The target is a peptidyl-prolyl cis-trans isomerase.

Target sequence: MTTALFETEVGNINIEFFSDDAPNTVKNFTKLISDGFYDGLAFHRVIPGFMAQGGCPNTRDGASGIPGTGGPGYNIKCEINSNKHLKGSLSMAHAGKDTGGSQFFIVYEPQPHLDGVHTVFGKTDDMDVVLKLTNGSKILKATLK

Starting binder sequence: GKSFMEELLERLKKKVPYVEPEELKEELRMAFEEVKDLPDSEEAKKKLYRKVKEVIKGYFSVFGEPTLKIAKEILREEFKKHEGLSLKELQ

Predicted starting complex, target first:
């Protein structure tokens, strides 16, 4: 319940959640994991020195739509908290307040301009794996632990 | 002569140094592909605008709110500058 495993083409990424700081965001993310929503999706945008972004259903093989424009069919509210965007932070992508859904990003290096704007809802220590991600790297399977 | 797409890309890259112009160009091209075979009409141009806006919102979804606002305003300005053109001419 407090952790997840993302098995990717370049290795395993263990995620620890900040359930007290972002409870609805974590409930949504873990429900999507349990439903198999992230299985087969790609990290469609990886910017070295900044972040790796994934979680768009348009990145699944055979999906229609433009990568980066999709979500789970609903939005969740932002849960801004005191966690900062630091190396390994897991945060919600969005196109304005309260427009996040399924897309997330993992931060490579501190990004203070995102603090107070995006919901930080977890972290990973597996940055050696995350740094191997490239555009199109697939999530083979996501599971709760 | 710069097209709507070229002007949009140039302005976005100048304002946001993380923009990879070839990647964003391909996503914008995919938006044009979704409307390329529609009859030229105001509804088709509105569909194009919505698709391009979705691309911009998705592309700028991790850069923070000030950057996203700038990107959306640039899109709005460039689309307005070209609003008299046909659907084909916008491509």
């Amino acid at each position: 319940m407090t952790t997840a495993l993302f098995e990717t083409e370049v290795g395993n990424i263990n995620i620890e959640f900040f359930s007290d700081d972002a409870p609805n965001t974590v409930k949504n993310f873990t429900k999507l994991i349990s439903d198999g929503f992230y299985d087969g999706l790609a990290f469609h945008r990886v910017i070295p020195g900044f972040m790796a972004q994934g979680g768009c259903p348009n990145t699944r093989d055979g999906a229609s739509g433009i990568p980066g424009t999709g979500g789970p069919g609903y939005n969740i509210k932002c849960e801004i908290n005191s966690n900062k965007h630091l190396k390994g932070s897991l945060s919600m992508a969005h196109a304005g307040k309260d427009t996040g859904g399924s897309q997330f990003f993992i931060v490579y290096e501190p990004q203070p301009h995102l603090d107070g704007v995006h919901t930080v809802f977890g972290k990973t220590d597996d940055m050696d794996v995350v740094l191997k991600l490239t555009n199109g790297s697939k999530i083979l399977k996501a599971t709760l632990k | 002569g710069k097209s709507f797409m070229e002007e949009l890309l140039e302005r976005l890259k100048k304002k946001v140094p993380y923009v990879e112009p070839e990647e964003l160009k391909e996503e914008l091209r995919m938006a044009f592909e979704e409307v390329k075979d529609l009859p030229d009409s105001e509804e088709a141009k509105k569909k194009l605008y919505r698709k391009v806006k979705e691309v911009i919102k998705g592309y700028f979804s991790v850069f923070g709110e000030p950057t996203l606002k700038i990107a959306k305003e640039i899109l709005r300005e460039e689309f307005k500058k070209h609003e008299g053109l046909s659907l084909k001419e916008l491509q």

Every structure and binding effect described here is computed, not measured.

Problem: Binder Ala31 grazes target Ile66, and binder Lys57 rests against target Ala95. Is A31V/K57Y predicted to be neutral for binding?

Solution: No, it is strongly detrimental, and the starting binder remains the working design. No reliable bound arrangement emerges, so the contacts offer no explanation.

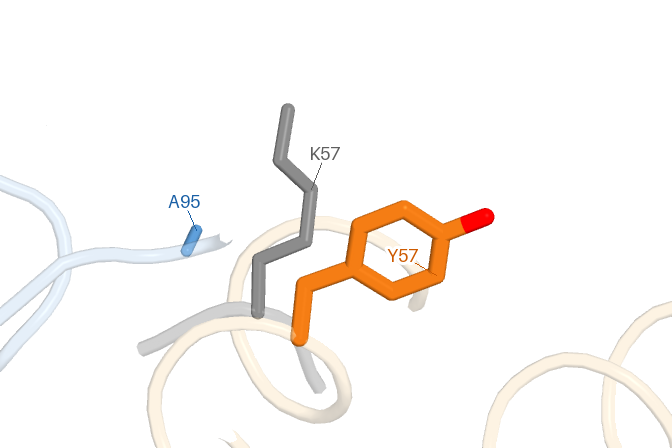
K57Y beside target Ala95, with the old side chain gray, the new one orange and target residues blue. Throughout, dashed lines are the polar contacts of just the one model drawn; a bond that most other predictions lack is treated as absent in the text.

Problem: Binder Tyr59 lies against target Arg45, while binder Val62 sits in a pocket of target Phe50, Met51, Gln53, Ala93 and Phe105. If we introduce Y59F/V62I, does predicted binding go down?

Solution: Yes, it drops sharply, and the complex cannot be modelled with confidence. Isoleucine may crowd the pocket, though the missing tyrosine hydroxyl could also matter.

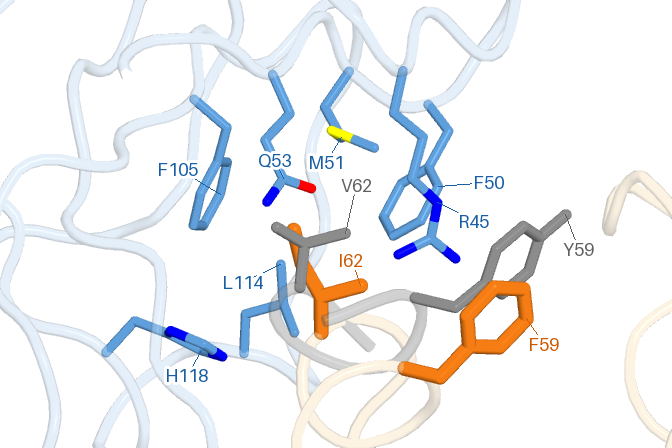
Y59F/V62I with target Arg45, Phe50, Met51 and Phe105.

Problem: Binder Ser61 hydrogen-bonds to target Gln53 and lies against target His94, bonding to it backbone to backbone. Binder Glu65 brushes target Val117. Should S61Y/E65Y bind worse than the working design?

Solution: Yes, far worse by prediction, with no dependable placement on the target. A tyrosine ring may be too large for serine's niche.

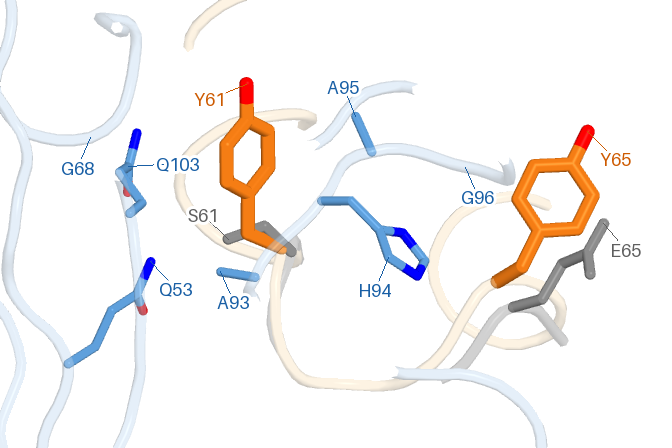
S61Y/E65Y with target Gln53, His94 and Gly96.

Problem: Binder Ala31 is at the fringe near target Ile66, and binder Ser61 bonds to target Gln53 and His94. How does A31I/S61E change predicted affinity?

Solution: It probably lowers it greatly. The binding geometry is uncertain, but burying a longer, charged side chain at position 61 could be costly.

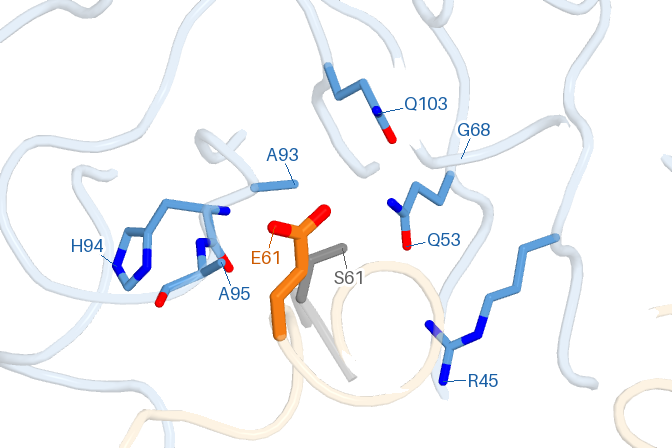
S61E among target Gln53, Ala93, His94 and Gln103.

Problem: Binder Glu23 skims target His44, Arg45 and Asn135, and the backbone of binder Gly58 hydrogen-bonds to that arginine. Is the predicted effect of E23H/G58Q positive, negative or null?

Solution: Strongly negative, and no trustworthy complex forms in the model. Position 58, in the third helix, may lack room for a long side chain.

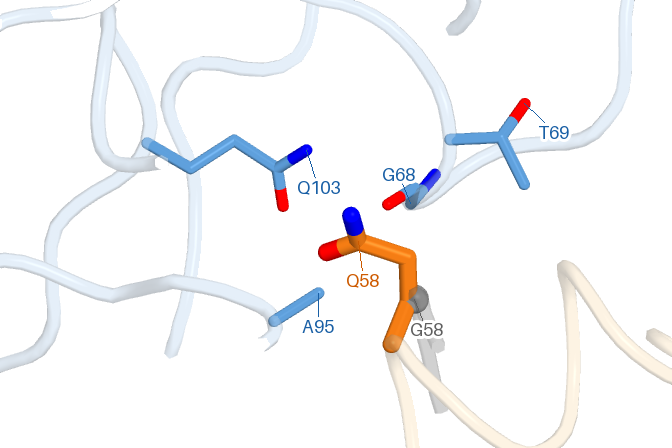
G58Q near target Gly68, Thr69, Ala95 and Gln103.

Problem: Binder Ser3 makes no lasting target contact, and Glu27, in the binder's second helix, leans on target Ile66. What would you anticipate from S3L/E27L?

Solution: A predicted improvement, so this becomes the working design. Leu27 meets target Pro67, while Leu3 stays out of the interface. Binder Phe63 gains contact with target Arg45, and binder Gly58 loses its bond to it. Leucine plausibly suits the nonpolar Ile66–Pro67 patch better than a carboxylate, though its effect is not isolated.

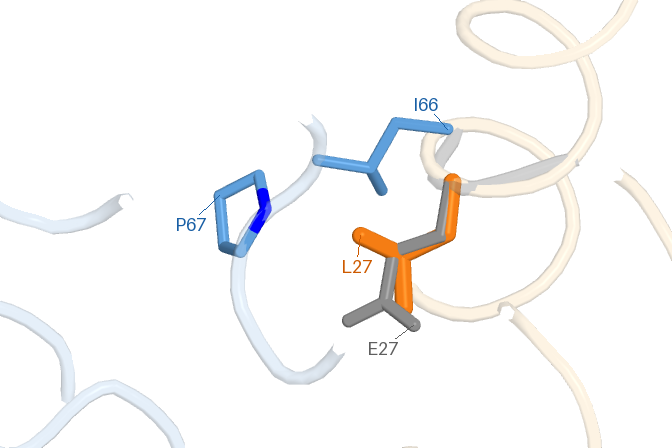
E27L beside target Ile66 and Pro67.

Problem: Binder Tyr18 covers target Ile47 and Phe50, and binder Ser61 bonds to target Gln53 and His94. Is Y18F/S61L a neutral change in the model?

Solution: No, it is very detrimental. Phe18 keeps tyrosine's partners, while binder Phe63 slips off target Ile47. Leu61 retains the backbone bond and reaches target Ala93, Ala95 and Gln103, but cannot bond to Gln53. Extra packing seems a poor substitute for that polar link.

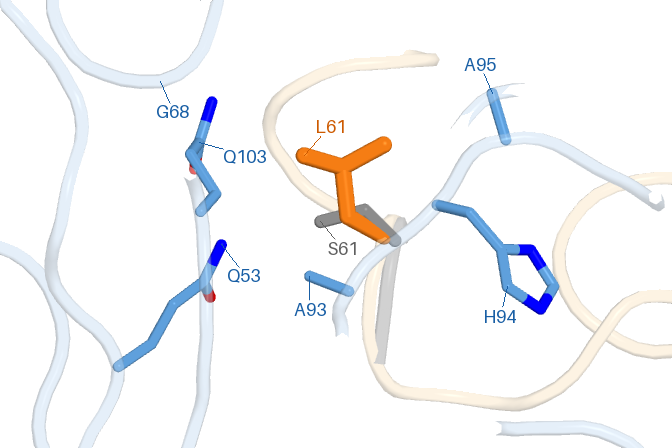
S61L with target Gln53, Ala93, His94, Ala95 and Gln103.

Problem: Binder Leu27 touches target Pro67. Binder Tyr59 now lies along target Arg45, hydrogen-bonding through both backbone and side chain. If we introduce L27F/Y59F, does predicted binding go down?

Solution: Yes, it drops. Phe27 spans target Ile66 and Pro67, and Phe59 keeps the packing and backbone bond but loses the side-chain bond. Either the absent hydroxyl or the bulk at 27 could be responsible.

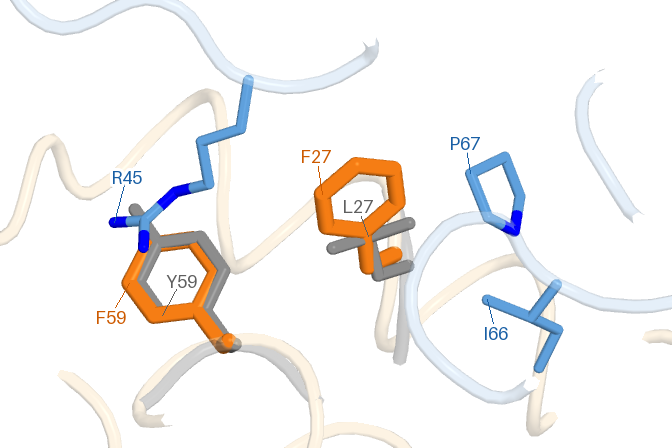
L27F/Y59F with target Arg45, Ile66 and Pro67.

Problem: Binder Tyr59 engages target Arg45, and binder Val62 occupies the pocket beside target Met51 and Phe105. Should Y59K/V62E bind worse than the working design?

Solution: Yes, it is expected to bind far worse, and its position on the target is unresolved. Lysine would bring like charges together, and glutamate would enter a largely nonpolar pocket, both plausible penalties.

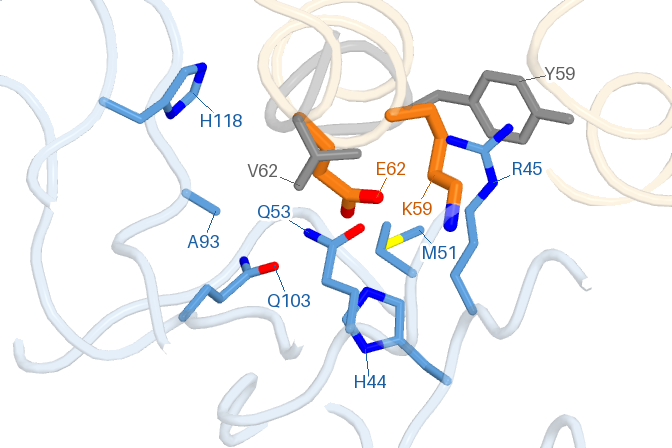
Y59K/V62E laid onto the earlier design's pose, with target Arg45, Met51 and Gln53.

Problem: Binder Glu54 touches target Thr69, and binder Val62 fills the pocket. How does E54I/V62F change predicted affinity?

Solution: It probably lowers it substantially. Ile54 finds no stable partner. Phe62 leaves target Gln53 and Ala93 for Leu114 and His118, with a backbone bond to His113. The binder shifts, and its Tyr18, Leu27 and Met30 each lose a contact, suggesting the ring fits only at the expense of the wider interface.

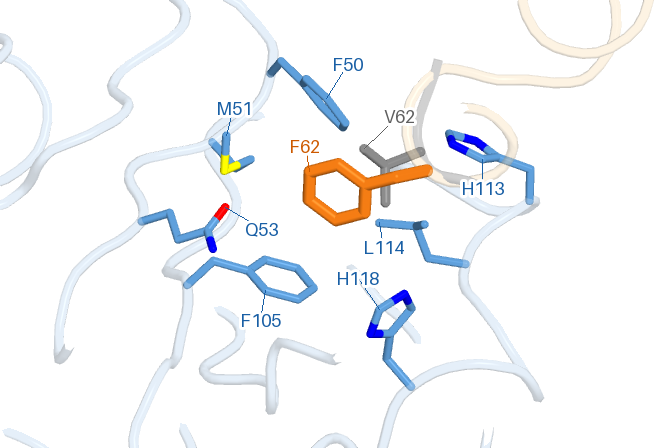
V62F with target Phe50, Phe105, Leu114 and His118, the old binder laid onto the new pose.

Problem: Binder Tyr59 both stacks against and bonds to target Arg45, while the binder's Ser61 hydroxyl bonds to target Gln53. Is the predicted effect of Y59S/S61A positive, negative or null?

Solution: Negative, by a wide margin. Ser59 keeps both hydrogen bonds but no longer packs on the arginine, nor does binder Phe63. Ala61 holds target His94 but loses Gln53. Since alanine is small, crowding alone is unlikely to explain the declines involving position 61.

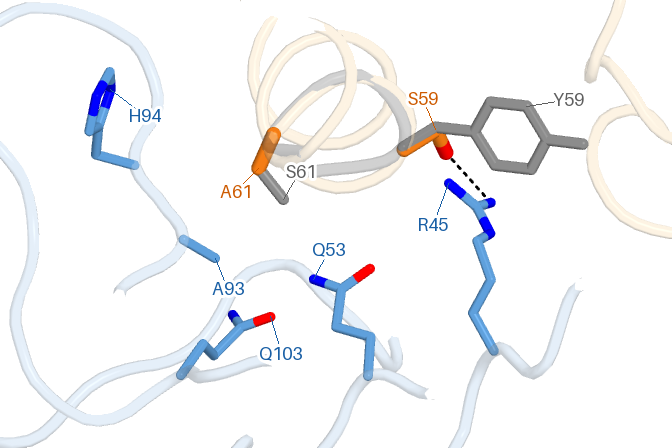
Y59S/S61A with target Arg45, Gln53 and His94.

Problem: Binder Phe63, in a loop, contacts target Arg45, Ile47 and Phe50. Binder Glu65 lightly touches target Gly96, Lys97 and Val117. What would you anticipate from F63S/E65D?

Solution: An improvement in predicted binding, and both replacements join the working design. Ser63 gives up the ring's packing and makes a backbone bond to target His118. Asp65 only grazes target Val117, and binder Val62 loses target Ala93. The contacts do not readily explain the gain, though a smaller residue may let the loop settle.

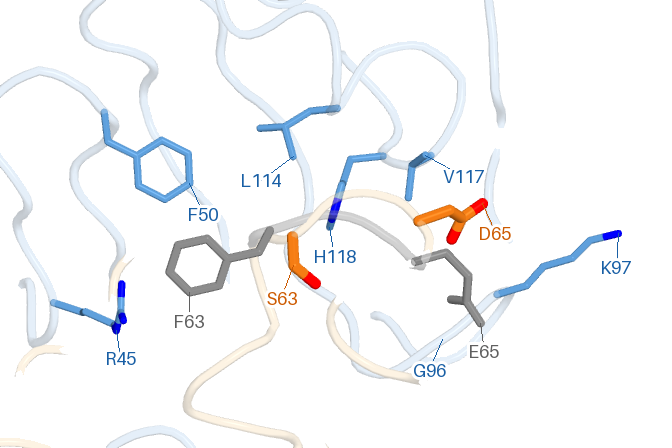
F63S/E65D with target Arg45, Phe50, Val117 and His118.

Problem: Binder Met30 lies across target Ile66 and Pro67, and binder Asp65 just reaches target Val117. Is M30E/D65E predicted to be neutral?

Solution: No, it is detrimental. Glu30 keeps target Ile66 but loses Pro67, Glu65 stays marginal, and binder Tyr59 loses its side-chain bond to target Arg45. A charge on the nonpolar patch is a likely cost, although reverting position 65 may contribute.

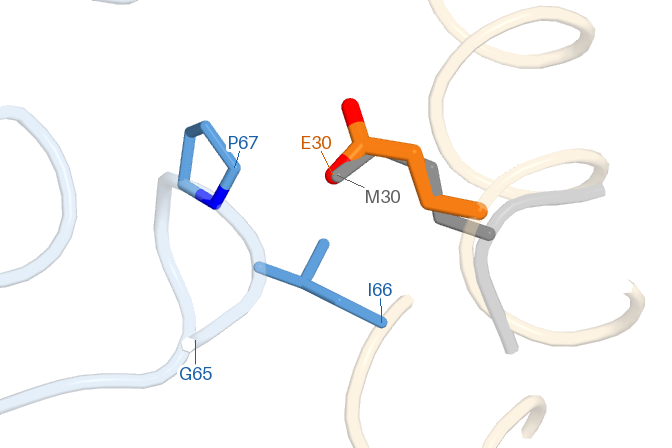
M30E near target Gly65, Ile66 and Pro67.

Problem: The backbone of binder Ser63 bonds to target His118, while binder Pro66 has no persistent partner. If we introduce S63D/P66K, does predicted binding go down?

Solution: No, it goes up, and this becomes the working design. Asp63 trades that bond for a salt bridge with target Arg45 and contact with Phe50, while Lys66 remains unengaged. Binder Glu20 bonds to target Asn135, binder Leu27 adds target Ile66, and binder Val62 regains target Ala93. Charge pairing probably helps. Binder Tyr59 loses its side-chain bond here too, so that bond appears dispensable.

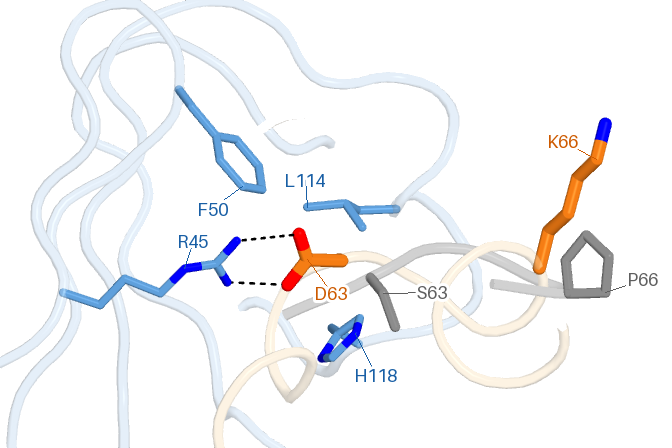
S63D/P66K with target Arg45, Phe50 and His118.

Problem: Binder Ser61 bonds to target Gln53 and His94, next to binder Val62 in the pocket. Should S61W/V62I bind worse than the working design?

Solution: Yes, the prediction is far worse. Ile62 keeps all of valine's partners. Trp61 spreads over target Ala93, His94, Ala95 and Gln103 but forfeits both hydrogen bonds, the likelier source of the decline.

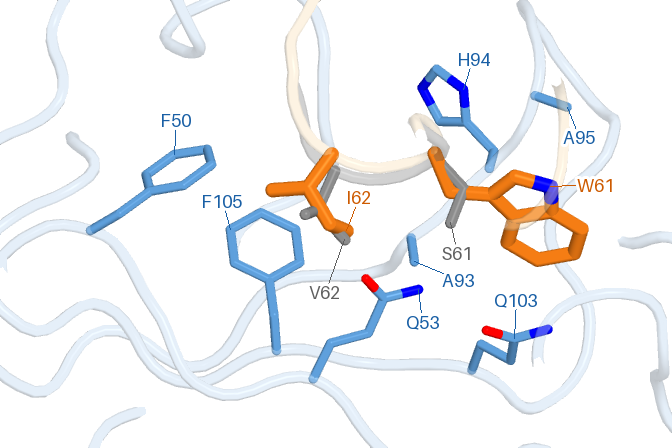
S61W/V62I with target Gln53, His94, Gln103 and Phe105.

Problem: Binder Tyr18 covers target Ile47 and Phe50, with a backbone bond to Arg45. Binder Val62 lines the pocket. How does Y18S/V62A change predicted affinity?

Solution: It probably leaves it about unchanged, so the working design stands. Ser18 bonds to target Arg45 and keeps Phe50, while Ala62 touches only target Met51 and Phe105. Binder Gly64 gains a backbone bond to target His118, and binder Glu20 loses its bond to target Asn135. New bonds may offset the reduced packing.

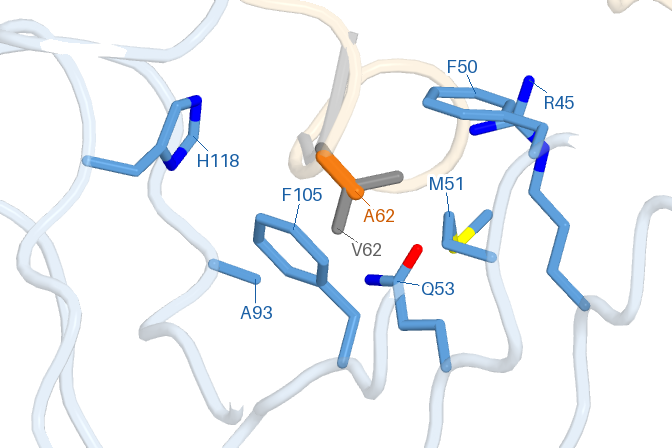
V62A with target Phe50, Met51 and Phe105.

The best design carries S3L/E27L/F63D/E65D/P66K. It is predicted to bind far better than the start, with a confidently modelled interface.

Final sequence: GKLFMEELLERLKKKVPYVEPEELKELLRMAFEEVKDLPDSEEAKKKLYRKVKEVIKGYFSVDGDKTLKIAKEILREEFKKHEGLSLKELQ

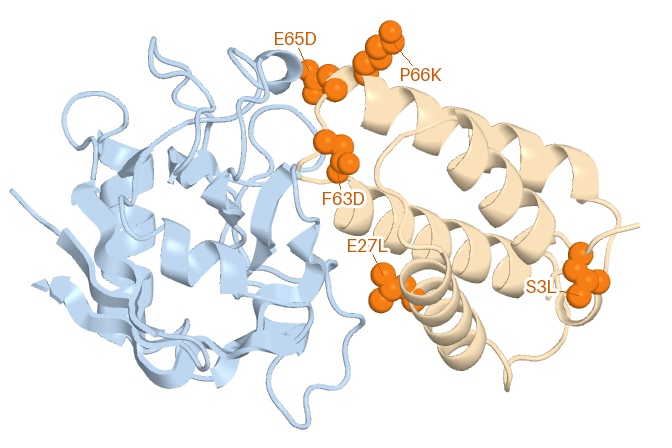
The final complex, with the target pale blue, the binder pale orange and side chains that differ from the start as orange spheres.

Because replacements came in pairs, preferences at single positions are inferences. The predictions favor a binder loop anchored by Ser61, bonded to target Gln53 and His94. Every variant replacing it fares far worse. Binder position 62 suits a small nonpolar residue against target Met51 and Phe105: valine, or possibly alanine.

Around target Arg45, the models favor aspartate at binder position 63 and tyrosine at 59. The target's Ile66–Pro67 patch suits nonpolar side chains such as binder Leu27 and Met30. Binder Tyr18 covers target Ile47 and Phe50 but appears more replaceable.

The predictions argue against bulk at binder positions 58, 61 and 62, charge in the pocket or on the nonpolar patch, and lysine at 59 facing target Arg45.